The target is an LTXXQ domain protein from Pseudomonas.

Target sequence: MRKILTAALLTLTLPTLAMAMPENGMRHGGEHAGGHHSRMLEHLDLSKEQHREIRKLMGEQMKSRHEITQRYLEKLPAAERKAMQDELKAARDKQHSAIRALLKPEQQKAFDEQLKKMQERHAERKAFKAWQAEQASKAE

Starting minibinder sequence: GFSVEEFMAAMDRMERSLAALRRELRRARRLRRRNPGLADRIRKIENEIQVLQIMPPLLKQQYLEENQ

Co-folded model of the target and the binder:
């Protein structure tokens, strides 16, 4: 049960499997019909309410992971934490470039737009939180 | 950084967009027999779906890394 739920979560976060299968599953002898909408959940036949509750539990686990990770990372000097963040960003940028190189030209344009949206929302949220923290400090 | 609520909302938006594109694609493919001009629209939808499917794992990776 736990490994099925874990696999379905990973499958939900990788919708390529769900997208690749809907067109095939309806006409290929049935082994892939609808069974690839979400591999993690295909064996459970969950209700809409159960899906909502599982997503809530997954969110709670992500919060716990963050808290635990932060507690251990706080034991590092700030320079080491910054070095780690710089390396992670560099690896992420390299991955994005490698992915982009596999795409067709019209797909590259769409990929660049999606990356830009993702980065803009992230930057806007960070700036808003920084502004919000500054306002709370002034209210003291 | 990023709250789990913000991450989950972004994932939900991507899932809804993907579902909508899949519905539009199925409809366009059914209508193509009587509407040959839909070929370009179908190709554009297929490309958008292919790109959008790559984004959720990248978004998850970014949010997990930003919380370290």
């Amino acid at each position: 049960m736990r490994k099925i739920l874990t696999a379905a979560l990973l499958t939900l976060t990788l919708p390529t499997l769900a997208m690749a299968m809907p067109e095939n599953g309806m006409r290929h002898g049935g082994e892939h019909a609808g069974g690839h909408h979400s591999r993690m959940l295909e064996h459970l036949d969950l209700s809409k309410e159960q899906h909502r509750e599982i997503r809530k539990l997954m969110g709670e686990q992500m919060k716990s992971r963050h808290e635990i990770t932060q507690r251990y990372l706080e034991k590092l000097p700030a320079a080491e934490r910054k070095a780690m963040q710089d390396e992670l960003k560099a690896a992420r940028d390299k991955q994005h470039s490698a992915i982009r190189a596999l795409l067709k030209p019209e797909q590259q344009k769409a990929f660049d737009e999606q990356l830009k949206k993702m980065q803009e929302r992230h930057a806007e949220r960070k700036a808003f939180k920084a502004w919000q923290a500054e306002q709370a400090s002034k209210a003291e | 950084g990023f709250s789990v609520e913000e991450f989950m909302a972004a994932m939900d938006r991507m899932e809804r967009s993907l579902a909508a594109l899949r519905r539009e694609l199925r409809r366009a493919r059914r209508l193509r027999r009587r509407n040959p001009g839909l070929a370009d629209r179908i190709r554009k939808i297929e490309n958008e779906i292919q790109v959008l499917q790559i984004m959720p794992p990248l978004l998850k990776q970014q949010y997990l890394e930003e919380n370290q």

All structures and outcomes here are computed, and nothing was measured.

## Step 1: P57Q

P57Q leaves predicted affinity about the same. Pro57, in the binder's second helix, rests against target Thr13, whereas the glutamine only grazes target Pro15 in a shifted pose. The proline contact seems dispensable, and the starting design remains the baseline.

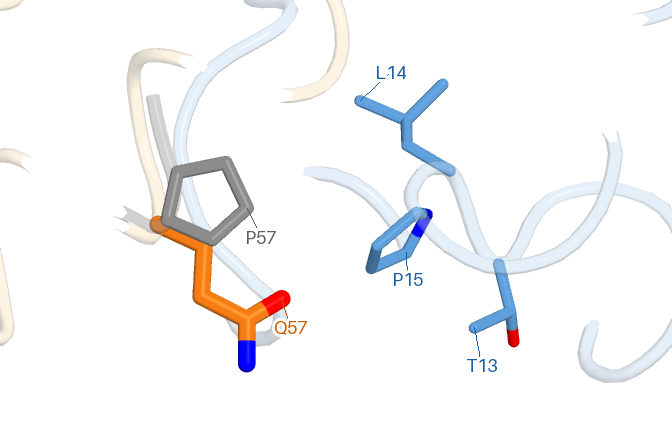
P57Q near target Thr13, Leu14 and Pro15, with the old side chain in gray, the new one in orange and target residues in blue. In every panel, a dashed line is a polar contact in that particular model; the description keeps to bonds found in a majority of the models.

## Step 2: L58F

With L58F, the modelled interaction gets stronger. Binder Leu58, in the second helix, sits against target His96, Ile99 and Phe111. Phenylalanine keeps these partners and also reaches target Leu115, so the larger ring may fill this mostly hydrophobic patch more fully. The pose also moves: binder Arg43 gains a salt bridge to target Glu106, while binder Glu66 loses its bridge to target Arg92. L58F enters the baseline.

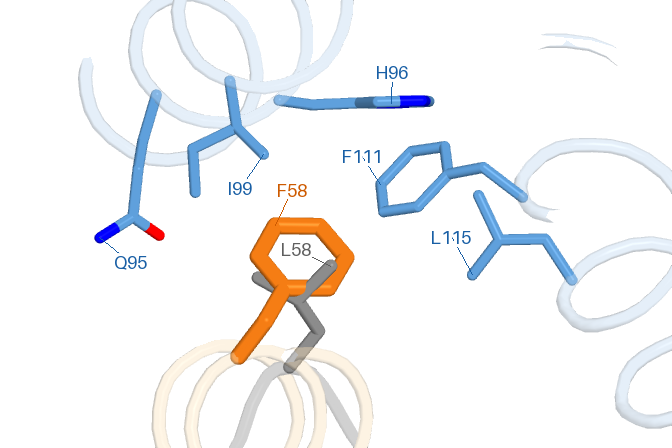
L58F among target His96, Ile99, Phe111 and Leu115.

## Step 3: P56Y

P56Y makes predicted affinity much lower. Binder Pro56 has no consistent target contact, yet with tyrosine the binder cannot be placed reliably. Lost contacts do not explain this. Proline may bend the second helix in a useful way, or the bulky ring may not fit. Pro56 stays.

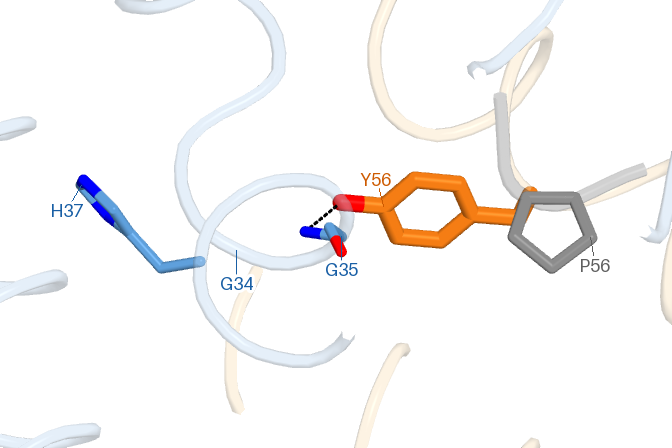
P56Y with target Gly34, Gly35 and His37.

## Step 4: L52H

After L52H, the modelled interaction is about as strong as before. Leu52 in the binder's second helix lies against target Gln114, which the more polar histidine hardly reaches. The pose shifts, and the binder's tail loses backbone hydrogen bonds to target His66 and Gln70, apparently at little cost. The mutation is not kept.

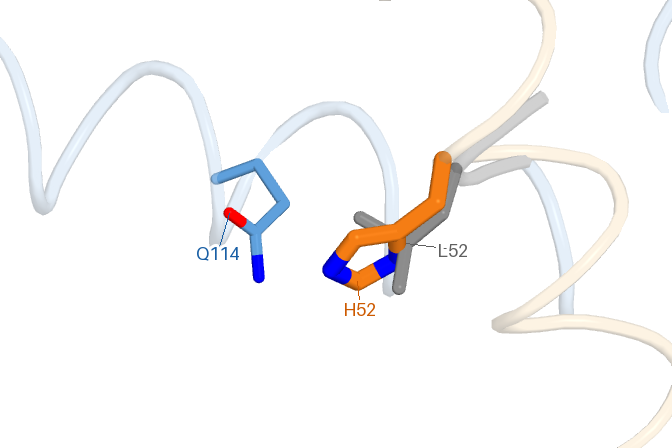
L52H beside target Gln114.

## Step 5: R13M/E65V

R13M/E65V weakens the modelled interaction. Arg13 in the binder's first helix lies against the like-charged target Arg121, while binder Glu65 touches target Arg92 and forms a backbone hydrogen bond with it. The double mutant has no dependable pose. Methionine should relieve the repulsion, but valine removes a charge complementary to Arg92 and suits helices poorly. Their effects cannot be separated, and both are dropped.

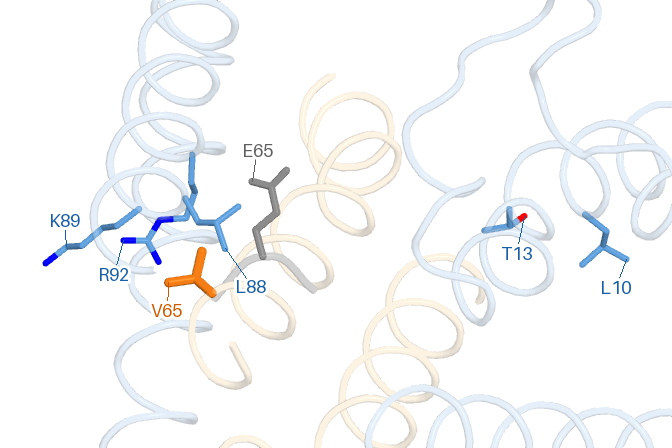
E65V with target residues including Leu88, Lys89 and Arg92.

## Step 6: F2Q/Y63F

F2Q/Y63F brings no clear change in predicted affinity. Phe2, in the binder's opening loop, leans on target Met118, Gln119 and His122; in the shifted pose, glutamine only brushes Met118 and His122. At binder position 63, either ring meets target Met62, suggesting that this contact does not need the tyrosine hydroxyl. The baseline stands.

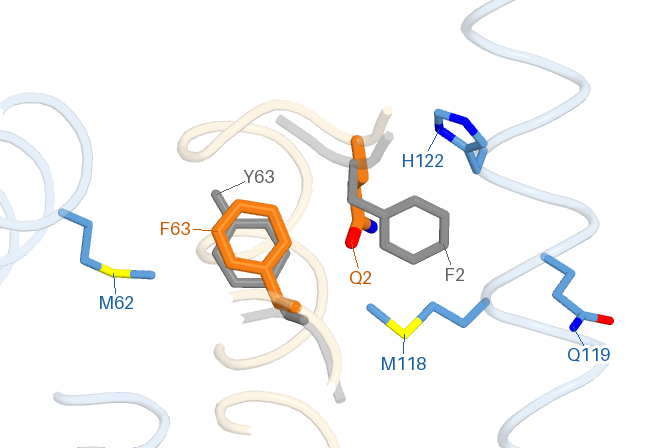
F2Q/Y63F with target Met62, Met118, Gln119 and His122.

## Step 7: F2L

With F2L, predicted affinity is far lower. The binder's ring lay against target Met118, Gln119 and His122, and the leucine variant finds no reliable pose. Since glutamine was tolerated here alongside Y63F, losing the ring is not a sufficient explanation, and the cause is unclear. F2L is discarded.

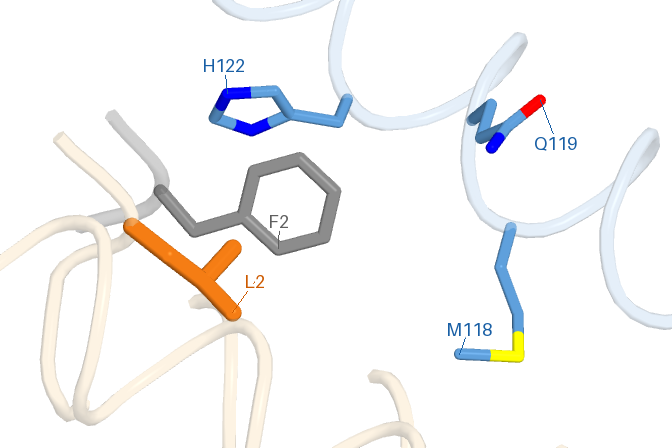
F2L near target Met118, Gln119 and His122.

## Step 8: D12E/M55S

D12E/M55S makes the modelled interaction much weaker. In the baseline, binder Asp12 forms a salt bridge with target Arg55, and binder Met55 nestles against target Phe111, Gln114 and Leu115. The mutant's placement is uncertain. Glutamate preserves the charge, whereas small, polar serine cannot cover a hydrophobic patch, so M55S is the likelier cause, though it is not tested alone. Neither is kept.

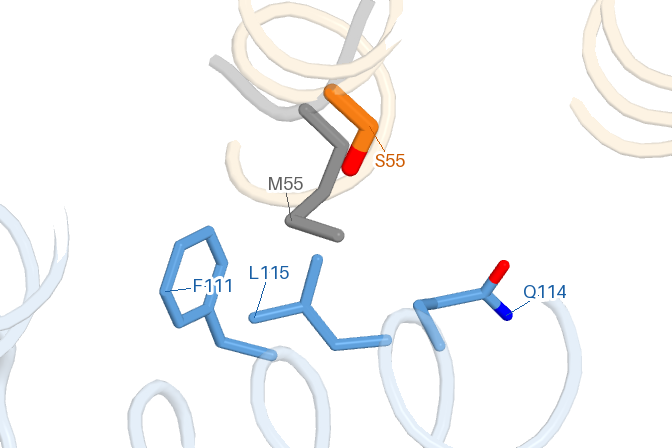
M55S with target Phe111, Gln114 and Leu115.

## Step 9: Q68A

Q68A leaves the modelled interaction essentially unchanged. The binder's terminal Gln68 touches target Leu88 and has a backbone hydrogen bond with target Gln70. Alanine only skims target Gln70, Leu73, Arg81 and Gln85, and binder Leu59 leaves target Met118 as the pose moves. The terminal side chain probably contributes little, and the baseline is retained.

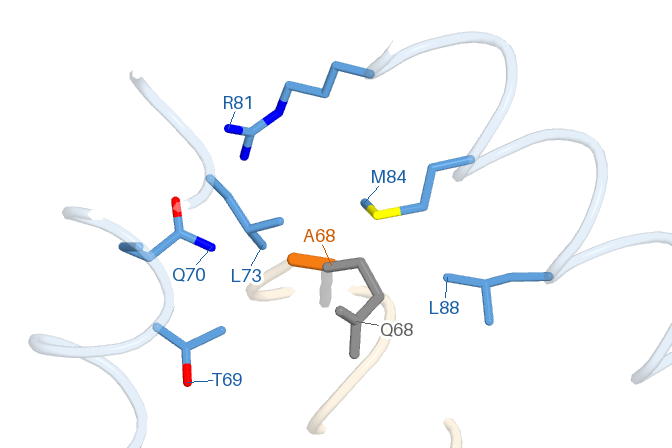
Q68A near target Gln70, Leu73, Arg81 and Leu88.

## Step 10: F58N

F58N sharply lowers predicted affinity. Binder Phe58 covers target His96, Ile99, Phe111 and Leu115, and with asparagine no trustworthy pose emerges. A short amide is costly to bury and offers little nonpolar surface, which probably makes it a poor match for this patch. Phe58 stays.

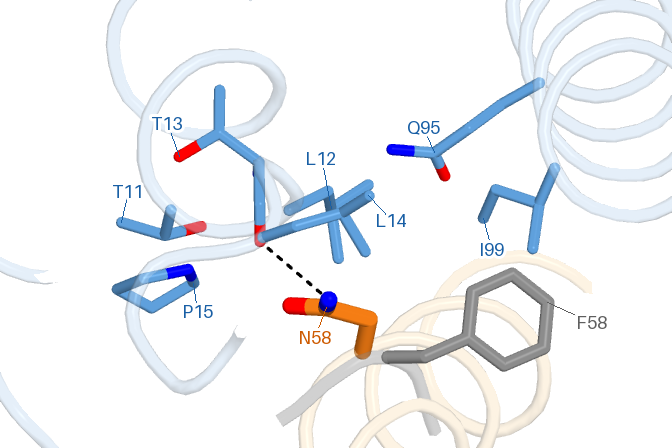
F58N with target Thr11 through Pro15, Gln95 and Ile99.

## Step 11: V4I/E65K

Under V4I/E65K, the modelled interaction gets far weaker. Val4 in the binder's first helix fits against target Gly59, Met62 and Lys63, and binder Glu65 lies beside target Arg92. The mutant cannot be positioned with confidence. Isoleucine may crowd a snug site, lysine may repel Arg92, or both. The pair is dropped.

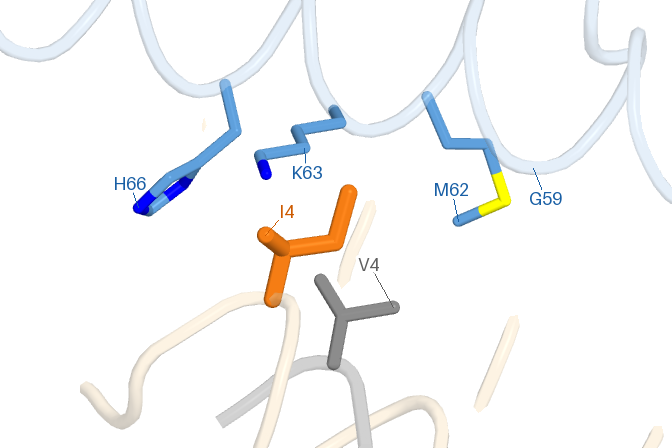
V4I among target Gly59, Met62, Lys63 and His66.

## Step 12: M8F/P57Q

For M8F/P57Q, predicted affinity is higher. Met8 in the binder's first helix touches target Arg55; phenylalanine keeps that contact and adds target Leu9 and Gly59, where the absence of a side chain may leave room for a ring. Binder position 57 has no lasting contact before or after. The pose shifts, bringing binder Gln62 onto target His122 and binder Leu64 onto target Leu12.

P57Q was neutral in step 1, which points toward M8F, although that comparison used a different baseline. Both mutations are carried forward.

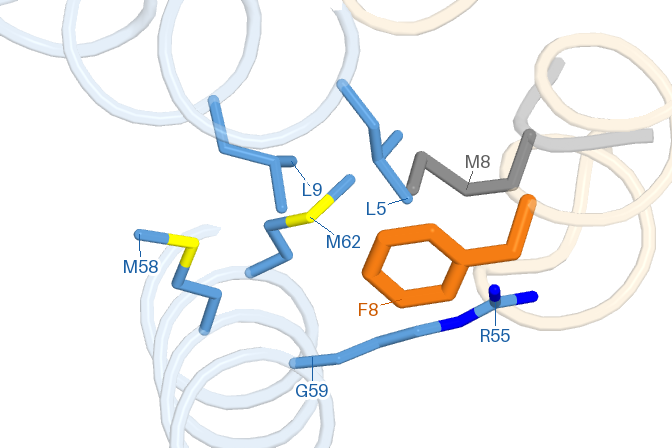
M8F with target Leu9, Arg55, Met58, Gly59 and Met62.

## Step 13: K60Y

K60Y strengthens the modelled interaction. Lys60 in the binder's second helix touches target Leu12, whereas tyrosine lies against target Leu9, Thr13 and Met62. An aromatic ring plausibly suits this largely nonpolar surface better than a charged chain.

Binder Phe8, Met11 and Glu15 also gain contacts with target Met58, Leu9 and Lys3, respectively. Binder Leu64 leaves target Leu12, and the binder's tail loses its hydrogen bond to target Gln70. K60Y joins the baseline.

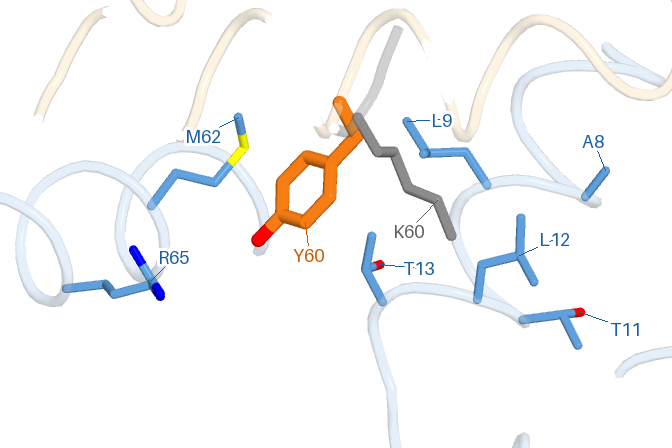
K60Y near target Leu9, Leu12, Thr13 and Met62.

## Step 14: F2M/M14L

F2M/M14L gives higher predicted affinity. The direct contacts hardly explain why: binder Met2 rests on target Arg125 as phenylalanine did, and binder position 14, in the first helix, still only grazes target Leu5, now brushing Gln114 too.

Elsewhere, binder Arg22 meets target Met1, binder Leu52 meets target Gln114, and binder Glu66 forms a salt bridge with target Arg125. Binder Glu15 loses its contact with target Lys3 and its hydrogen bonds to the adjacent backbone. The gain may come from these rearrangements, but neither mutation can be credited alone. Both are kept.

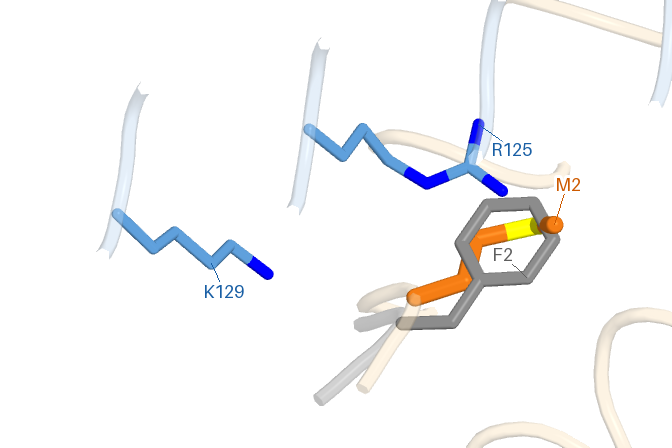
F2M beside target Arg125 and Lys129.

## Step 15: F58L

The reversion F58L leaves predicted affinity roughly level. Binder Phe58 now contacts target His96, Ile99, Phe111 and Met118, and leucine keeps all but Ile99. Other contacts trade off: for example, binder Met55 gains target Met118 while binder Ile54 loses target Phe111. The ring's advantage in step 2 therefore seems to depend on the surrounding design. The baseline keeps Phe58.

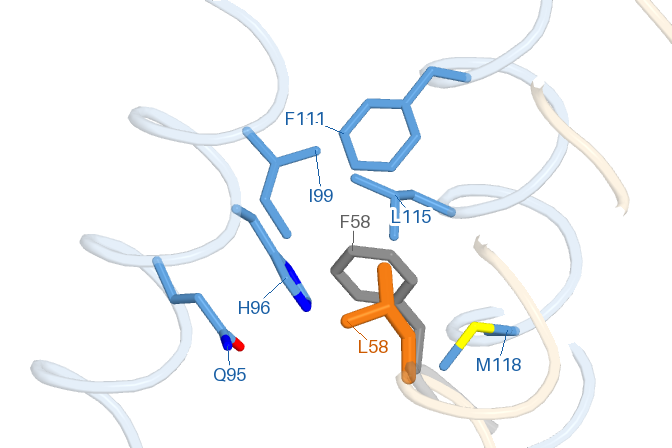
F58L among target His96, Ile99, Phe111 and Met118.

## Step 16: F7I/A19E

With F7I/A19E, the modelled interaction gets weaker. Phe7 in the binder's first helix spans target Leu9 and Met62, while isoleucine scarcely reaches Met62. Binder Ala19 has no regular partner, and glutamate only brushes target Met1, which loses its contact with binder Arg22. New contacts with target Gly59 and Met118 do not appear to compensate. Loss of the ring is a plausible cause, though it is not isolated. Neither mutation is kept.

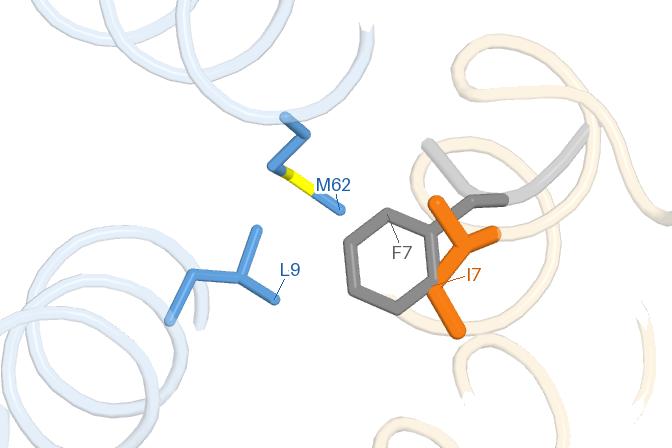
F7I near target Leu9 and Met62.

## Best design and what the target favors

The best design is the baseline from step 14, carrying F2M/M8F/M14L/P57Q/L58F/K60Y. Its predicted affinity is far higher than that of the start, and its interface is modelled with confidence.

Final sequence: GMSVEEFFAAMDRLERSLAALRRELRRARRLRRRNPGLADRIRKIENEIQVLQIMPQFLYQQYLEENQ

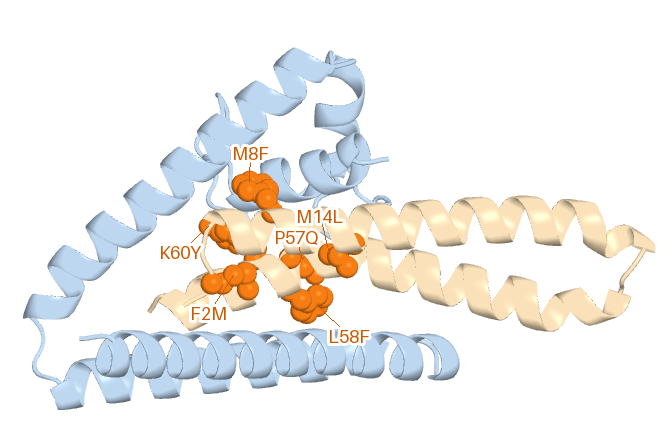
The final complex, with the target in pale blue, the binder in pale orange and side chains that differ from the start as orange spheres.

The predictions favor a binder that covers two largely hydrophobic patches. Around target Leu9, Met58 and Met62, they favor aromatic side chains at binder positions 7, 8 and 60, with the most direct evidence for Tyr60. Around target Ile99 and Phe111, they favor phenylalanine or leucine at binder position 58, and probably a long nonpolar side chain at 55. Complementary charges accompany this packing, with binder Asp12, Arg43, Glu65 and Glu66 facing target Arg55, Glu106, Arg92 and Arg125, respectively, though none is tested alone.

On the binder, the predictions argue against asparagine at 58, tyrosine in place of Pro56 and leucine at 2. Paired mutations suggest, less firmly, avoiding a small polar residue at 55, extra bulk at 4, loss of the ring at 7 and loss of the acid at 65.